Designing a minibinder against an actinomycete flavin reductase-like protein

An arginine set among glycine and alanine neighbours is the landmark of this site, on a flavin reductase-like domain-containing protein from Actinomycetes. The binder is a 63-residue helical miniprotein. All structures and outcomes here come from computation, with no assay behind them.

Target: MDEMPNLGDLELISDPADALRNVFRRHASGVAVITLLTEAGDPAGFTATSVTSLGTNPPLVSFNVARGASSFSSLEKCGYVAIHTLGEDDLALAQQMAGAAENRFKADNWVRAIHDLAVFPQASSILIGRIRQVISVEANAVVIVDVEQALLGEEKAGLLYLQRSYRSTGEVLAQNS

Starting binder: GITIEELAELMKEVFDLIDEVAKRRGLIGSDEYWRAIFELNFEESDDEEELREMLAYFKELAQ

Predicted starting complex, target first:
Amino acid sequence: MDEMPNLGDLELISDPADALRNVFRRHASGVAVITLLTEAGDPAGFTATSVTSLGTNPPLVSFNVARGASSFSSLEKCGYVAIHTLGEDDLALAQQMAGAAENRFKADNWVRAIHDLAVFPQASSILIGRIRQVISVEANAVVIVDVEQALLGEEKAGLLYLQRSYRSTGEVLAQNS
Amino acid sequence: GITIEELAELMKEVFDLIDEVAKRRGLIGSDEYWRAIFELNFEESDDEEELREMLAYFKELAQ
Repeated sequence: MDEMPNLGDLELISDPADALRNVFRRHASGVAVITLLTEAGDPAGFTATSVTSLGTNPPLVSFNVARGASSFSSLEKCGYVAIHTLGEDDLALAQQMAGAAENRFKADNWVRAIHDLAVFPQASSILIGRIRQVISVEANAVVIVDVEQALLGEEKAGLLYLQRSYRSTGEVLAQNS
Repeated sequence: GITIEELAELMKEVFDLIDEVAKRRGLIGSDEYWRAIFELNFEESDDEEELREMLAYFKELAQ
């Protein structure tokens, strides 16, 4: 093995949990709201920062969830989700869906739509999918979703979470076409 | 080790205390409130030691 190179001002964090927390505070994440139905057919949902595209052939997305979260039992039994991409003017919605479960659907800002899912029409986009698999890993799970269709709203700057703060996207630094 | 069910109960207990303290102090909806909620949901949700520290902290504030 070669000698360790000069790391300059880099700080080593040796505890794995601390390393993960510190690194991901610097990881900009898109903010999403995920909705589903309870077994009784009532709306449920939550704010998430872990939505990731998983491929286009077949078209798949994934997100993470705690197995202790109030919505988890519904995820194991419900077949469909709506995944809402939030824009910079959706901070209040992100907070609404991160708050107490009993308050999440009290406001008059959602409607029942495809598969009887609650959707928030203000969202930048809404991806409708069918749950393919729920993969438990310790206290958490990865949810794999087959993409069915989407509802596109107005294009707007994305809502991000970074450094324990909500932020809008910044200036374009490079244009790909 | 803690079970998933025990971890979920601990998370709920911490969440309820954050709400109780915030209601008592008029802080529902404040930046402090949302920071605590985010920390609970996204940073501490599977860490028993951290959850118990949060629980102890908010129990003191609730008195």

Each mutant is built on the current lead and compared with it, and is carried forward only where stated. Edits always refer to binder residues.

1. The edits p.Phe15Met/p.Arg35Ala fall in the first and second helices. The starting design has no reliable placement on the target, so neither old residue has a known partner. Predicted affinity is essentially unchanged. The mutant cannot be placed reliably either, and the start remains the current lead.

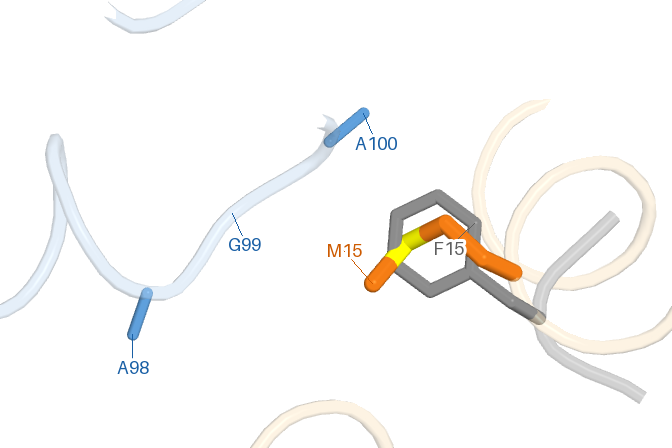
Binder edit p.Phe15Met near target Ala98, Gly99 and Ala100, with the old side chain gray, the new one orange and target residues blue. In every panel, a dashed line is a polar contact in that particular model; only those that persist from model to model count as bonds in the text.

2. In p.Met11Phe/p.Arg35Thr/p.Glu44Ala, one edit lands in each helix and one in the loop after the second, again with no known partners. The mutant ranks better and becomes the current lead. None of the new side chains touches the target consistently, so contacts do not explain the gain.

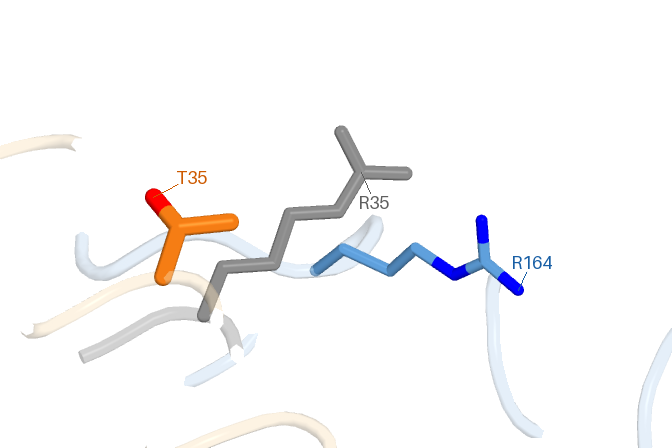
Binder edit p.Arg35Thr, shown with target Arg164.

3. Next is p.Ala8Val/p.Phe38Asp. Ala8, in the first helix, rests on target Gly68, while Phe38, in the second, lies against target Gln95, Ala98 and Tyr166. Predicted affinity rises sharply, making this the current lead. Val8 meets target Arg67 and Ala139, and Asp38 hydrogen-bonds to Tyr166. The first helix also changes partners: Ile4 moves from target Arg67 to Glu138, Leu7 gains Ala139 and Phe11 gains Ala66, while binder Phe15 and Trp34 lose Ala100 and Gly99 respectively. Valine may seat the helix better and aspartate may suit the tyrosine hydroxyl, but their contributions cannot be separated.

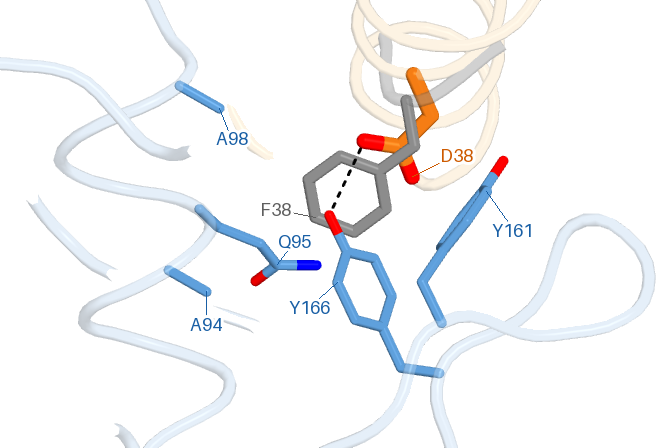
Binder edit p.Phe38Asp with target Gln95, Ala98, Tyr161 and Tyr166.

4. The mutant p.Val8Met/p.Phe42Leu/p.Glu43Gln alters Val8, on target Arg67 and Ala139, and two second-helix residues. Phe42 lies against target Thr49 and Tyr161, and Glu43 forms a salt bridge with Arg25 and a hydrogen bond with Tyr161. The modelled interaction gets much weaker, and no dependable pose remains. A longer side chain, a lost ring and a lost charge are all plausible causes.

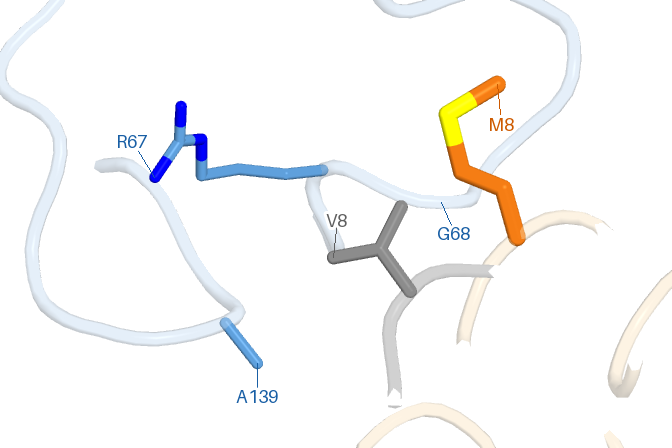
Binder edit p.Val8Met with target Arg67, Gly68 and Ala139.

5. With p.Asp19Glu/p.Asn41Asp, the old residues are first-helix Asp19, which touches target Ala100, and second-helix Asn41, which grazes Ala98. Predicted affinity decreases. Both replacements keep those partners, binder Phe15 shifts from Gly99 to Ala100, Trp34 regains Gly99, and Glu43 adds a salt bridge with target Arg164. The contacts offer no clear cause, and an added salt bridge evidently does not guarantee a better prediction.

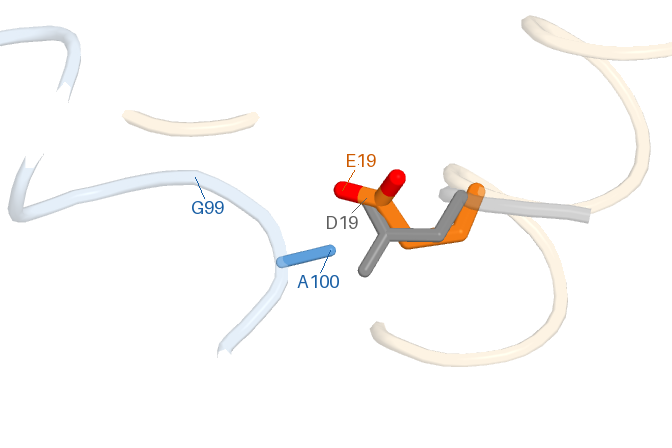
Binder edit p.Asp19Glu beside target Gly99 and Ala100.

6. The pair p.Asn41Ser/p.Glu43Gln changes the light contact with target Ala98 and the acid that engages Arg25 and Tyr161. This mutant is predicted to bind more weakly. Ser41 still skims Ala98, but Gln43 loses both polar interactions and only brushes Tyr161. Glutamine has nearly glutamate's shape without its charge, so the missing carboxylate is the likelier cause.

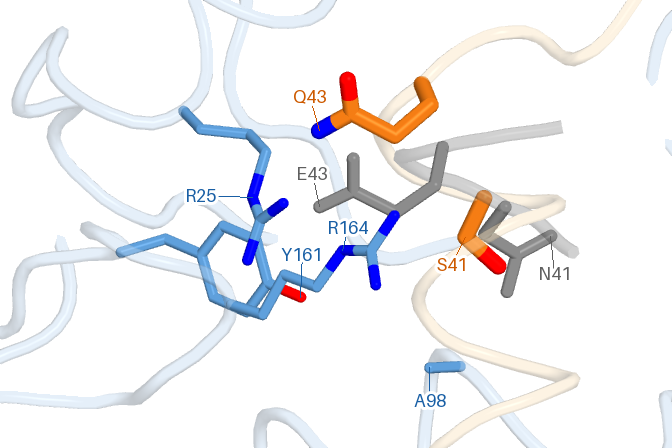
Binder edits p.Glu43Gln and p.Asn41Ser with target Arg25, Ala98, Tyr161 and Arg164.

7. All of p.Val8Ala/p.Phe11Tyr/p.Lys23Glu lie in the first helix. Val8 touches target Arg67 and Ala139, Phe11 covers Ala66 and Gly68, and Lys23 pairs with Glu102. Predicted affinity falls. Ala8 returns to Gly68, Tyr11 and Glu23 have no consistent partner, and binder Ile4 and Leu7 leave target Glu138 and Ala139. The helix seems to slip back to its earlier seating, and putting an acid opposite Glu102 may add to the cost.

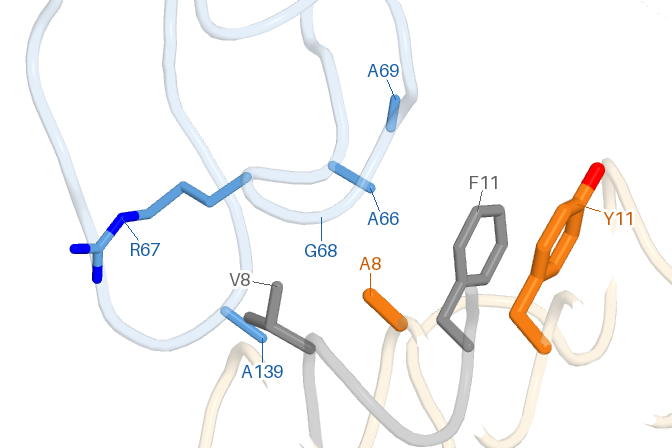
Binder edits p.Val8Ala and p.Phe11Tyr with target Ala66, Arg67, Gly68 and Ala139.

8. In p.Asp19Gln/p.Tyr33Arg, both old residues face target Ala100: Asp19 rests against it, and second-helix Tyr33 hydrogen-bonds to its backbone. The mutant ranks far worse and can no longer be positioned with confidence. Swapping an aromatic ring for a flexible cation could disturb that bond or the binder's own fold, though Gln19 may share the blame.

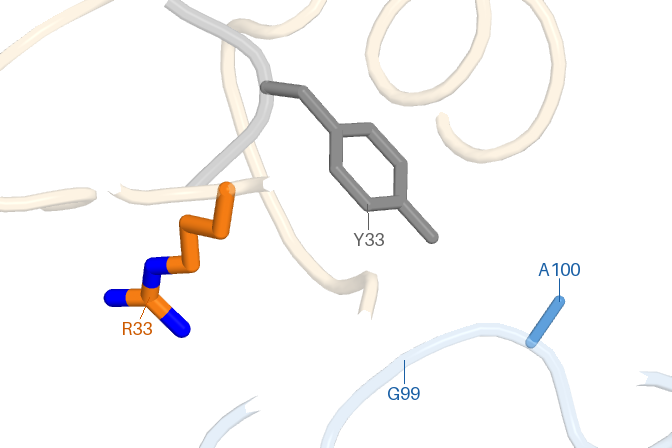
Binder edit p.Tyr33Arg near target Gly99 and Ala100, with the mutant laid onto the earlier design's pose.

9. The edits p.Lys12Gln/p.Phe15Leu replace first-helix residues lying on target Gly68 and Gly99 respectively. The modelled interaction gets weaker. Gln12 keeps Gly68, whereas Leu15 leaves Gly99 and only grazes Ser70. Glycine exposes flat backbone that a phenyl ring can cover, which may favor phenylalanine, although the lysine's charge disappears too.

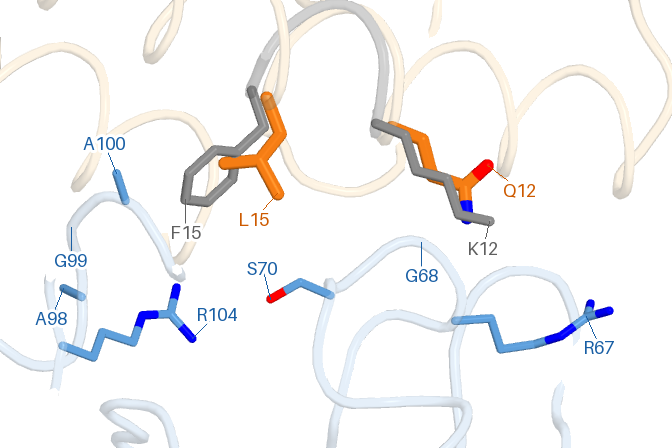
Binder edits p.Phe15Leu and p.Lys12Gln with target Gly68, Ser70, Gly99 and Ala100.

10. The mutant p.Val8Ala/p.Glu9Ala trims Val8, on target Arg67 and Ala139, and its neighbour Glu9, which has no regular target partner. Predicted affinity decreases. Ala8 again settles on Gly68, and binder Ile4, Leu7 and Phe11 lose target Glu138, Ala139 and Ala66. The same shift appears in mutant 7, suggesting that valine's branched side chain sets the position of the whole helix.

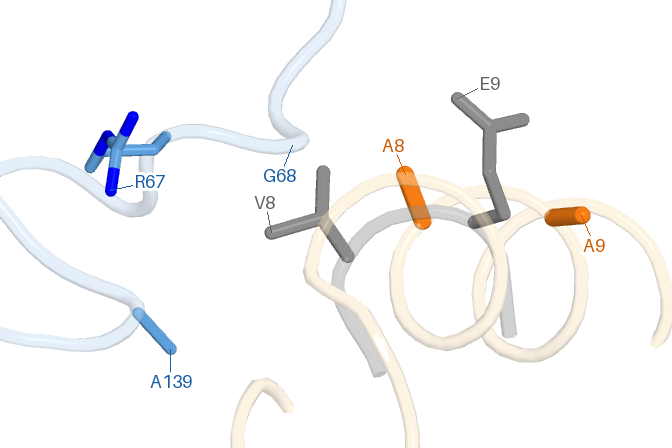
Binder edits p.Val8Ala and p.Glu9Ala with target Arg67, Gly68 and Ala139.

11. Under p.Phe11Gly/p.Phe15Met/p.Ile37Met, three hydrophobic residues change: Phe11 on target Ala66 and Gly68, Phe15 on Gly99, and second-helix Ile37 on Ala98. Predicted affinity falls steeply, and the pose becomes unreliable. Two rings are removed and glycine tends to destabilize helices, so both the contact surface and the fold may suffer.

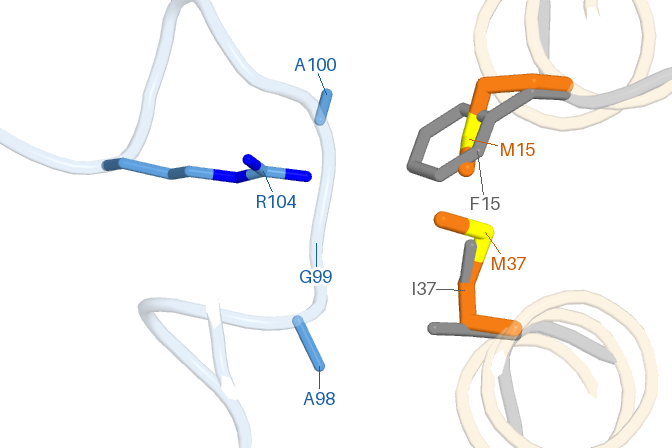
Binder edits p.Phe15Met and p.Ile37Met with target Ala98, Gly99, Ala100 and Arg104.

12. Next, p.Phe42Trp/p.Glu43Ala enlarges the ring on target Thr49 and Tyr161 and shortens the acid bonded to Arg25 and Tyr161. The mutant ranks worse. Trp42 keeps its partners and adds Thr47, while Ala43 makes only a glancing contact with Arg21. Any benefit from the larger ring apparently fails to offset the lost polar interactions.

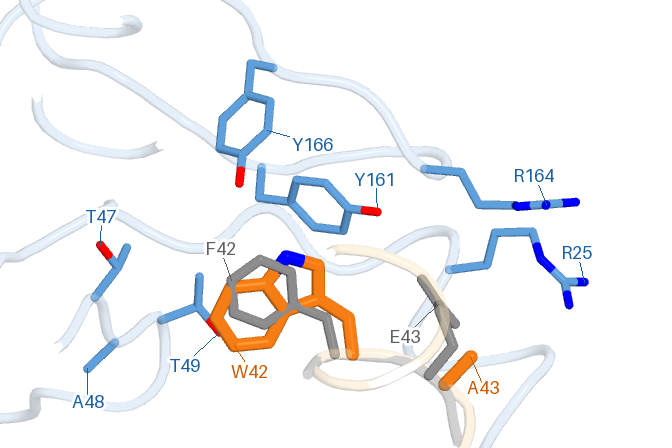
Binder edits p.Phe42Trp and p.Glu43Ala with target Arg25, Thr47, Thr49 and Tyr161.

13. The set p.Val8Ser/p.Phe15His/p.Glu39Asp involves Val8 on target Arg67 and Ala139, Phe15 on Gly99, and second-helix Glu39, which just reaches Arg164. It is predicted to bind more weakly. Ser8 hydrogen-bonds to the Gly68 backbone, His15 touches Gly99 and Ala100, and Asp39 forms a salt bridge with Arg164. However, binder Ile4, Leu7 and Phe11 lose the same partners as with Ala8, so poorer seating of the first helix may outweigh the new bonds.

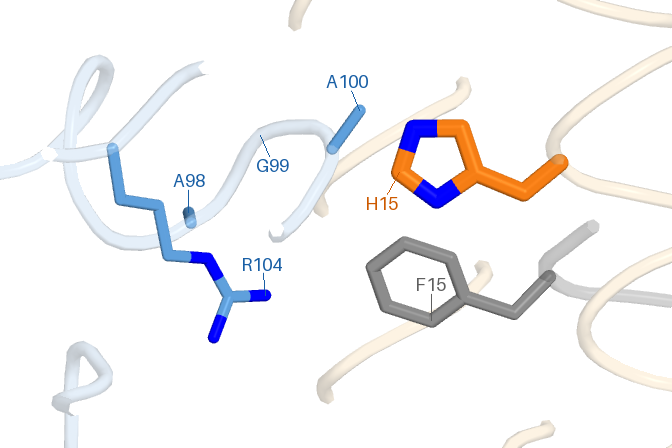
Binder edit p.Phe15His with target Ala98, Gly99, Ala100 and Arg104.

14. Three leucines enter with p.Asp19Leu/p.Trp34Leu/p.Ser45Leu. Asp19 touches target Ala100, second-helix Trp34 lies on Gln95, and loop residue Ser45 skims Ala66 and Asn140. Predicted affinity falls. Leu19 and Leu34 keep their partners, Leu45 finds none, and binder Phe15 loses Gly99. Leucine may cover Gln95 less well than tryptophan does, but no single cause stands out.

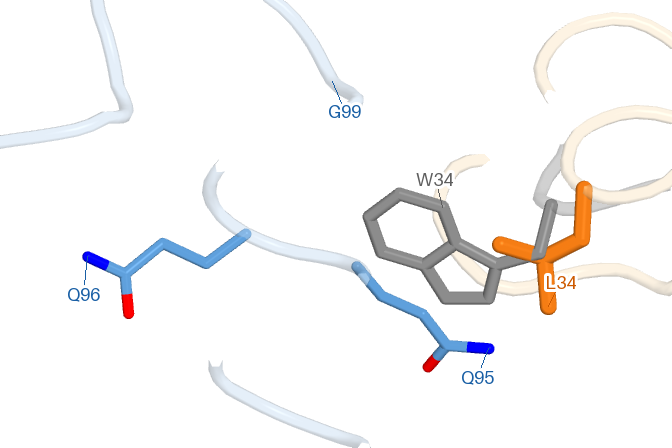
Binder edit p.Trp34Leu with target Gln95, Gln96 and Gly99.

15. In p.Asp19Asn/p.Glu39Asp, the residue on target Ala100 loses its charge and the one just reaching Arg164 is shortened. Predicted affinity increases, and this becomes the current lead. Asn19 stays on Ala100, Asp39 forms a salt bridge with Arg164, and binder Glu43 now leans on that arginine too. The shorter acid may align better with it. The same bridge appears in mutant 13, where other edits could mask a benefit, but Asn19 may also contribute here.

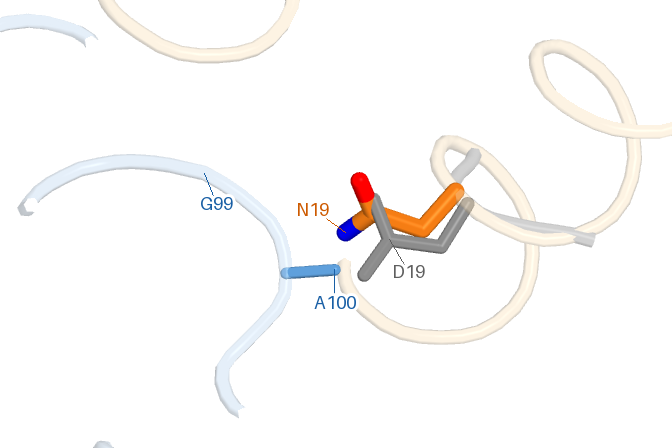
Binder edit p.Asp19Asn beside target Gly99 and Ala100.

16. The pair p.Val8Glu/p.Asp38Ile swaps side-chain character at two places. Val8 touches target Arg67 and Ala139, while Asp38 contacts Tyr161 and Tyr166 and hydrogen-bonds to the latter. The modelled interaction gets much weaker. Glu8 forms a salt bridge with Arg67 and touches Gly68 but leaves Ala139, while binder Glu5 loses its own bridge to Arg67 and Phe11 loses Ala66. Ile38 meets both tyrosines without the hydrogen bond. One salt bridge seems merely to replace another, at a cost to both helices.

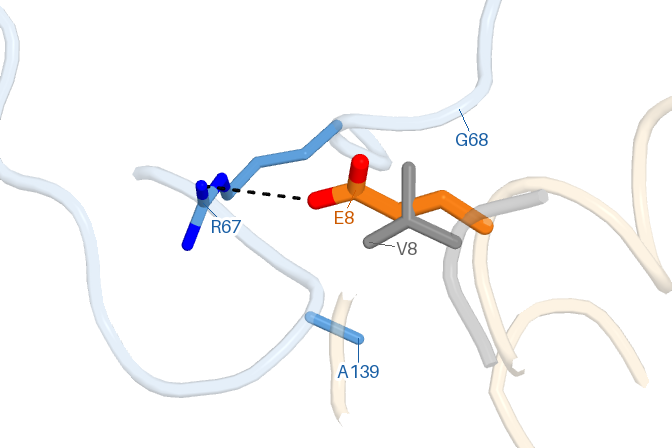
Binder edit p.Val8Glu with target Arg67, Gly68 and Ala139.

17. With p.Glu5Arg/p.Asp47Asn, two salt-bridging acids change: first-helix Glu5, paired with target Arg67, and loop residue Asp47, paired with Arg21. The mutant ranks worse. Arg5 has no stable partner, and Asn47 only brushes Ala17 and Arg21. Both bridges are gone, consistent with these arginines preferring negative neighbours.

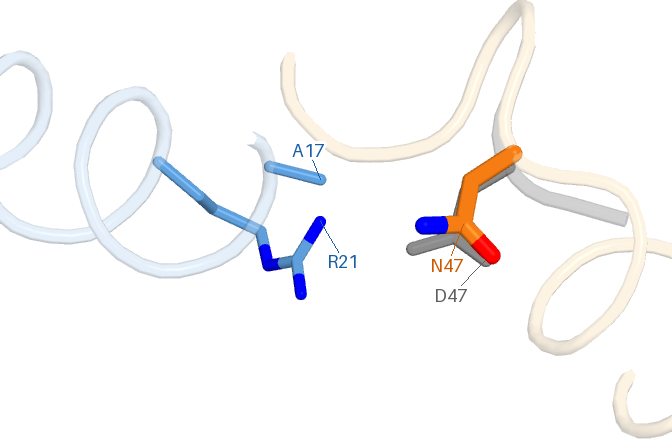
Binder edit p.Asp47Asn with target Ala17 and Arg21.

18. The edits p.Glu5Trp/p.Glu43Leu put hydrophobic side chains in place of Glu5, paired with target Arg67, and Glu43, which engages Arg25, Tyr161 and Arg164. Predicted affinity decreases. Trp5 makes no consistent contact, and Leu43 merely grazes Arg21 and Arg25. Binder Asn41 and Ser45 gain hydrogen bonds to the target's Ala98 backbone and Asn140, and Phe42 reaches Thr47, but these apparently cannot replace the charge pairs.

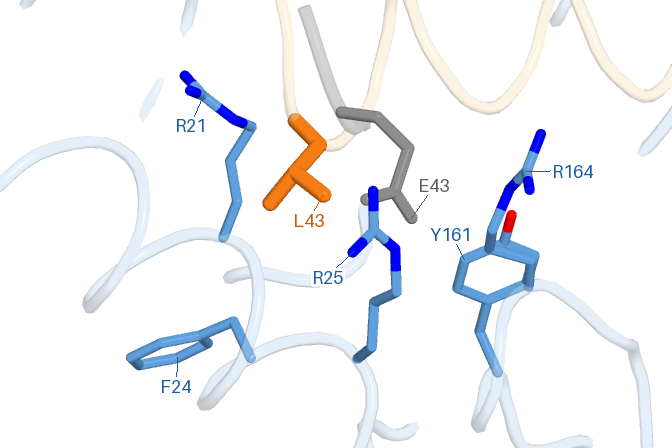
Binder edit p.Glu43Leu with target Arg21, Arg25, Tyr161 and Arg164.

The best design overall is mutant 15, which ranks far better than the start and has a confidently modelled interface. It carries p.Ala8Val/p.Met11Phe/p.Asp19Asn/p.Arg35Thr/p.Phe38Asp/p.Glu39Asp/p.Glu44Ala.

Final binder: GITIEELVELFKEVFDLINEVAKRRGLIGSDEYWTAIDDLNFEASDDEEELREMLAYFKELAQ

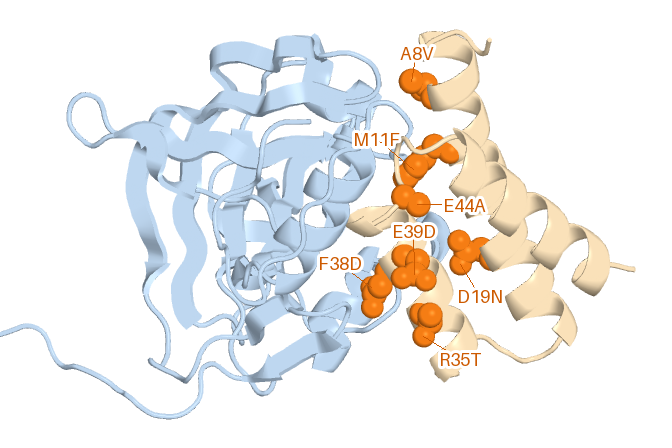
The final complex, with the target pale blue, the binder pale orange and side chains that differ from the start as orange spheres.

The predictions favor a binder that covers the target's small loop residues with hydrophobic side chains and meets its arginines with acids. Since every mutant combines edits, the preferences at single positions are inferences.

In the first helix, the models favor compact, branched Val8 against target Arg67 and Ala139, with binder Ile4 and Leu7 also on Ala139. Binder Phe11 covers Ala66 and Gly68, while Phe15 and the short, neutral Asn19 meet Ala100. In the second helix, Trp34 and Ile37 lie on target Gln95 and Ala98, aromatic Phe42 lies on Thr49 and Tyr161, and Asp38 hydrogen-bonds to Tyr166.

The favored charge pairs are binder Glu5 with target Arg67, Asp39 with Arg164, Glu43 with Arg25, and Asp47 with Arg21. Binder Glu43 also hydrogen-bonds to target Tyr161, and Asp46 to Asn140.

The predictions argue against smaller, longer or polar replacements for binder Val8, against neutralizing Glu43 or the other arginine-facing acids, and against removing the rings at positions 11, 15 and 33. Extra hydrogen bonds or salt bridges do not rescue predicted affinity in the mutants that unseat the first helix.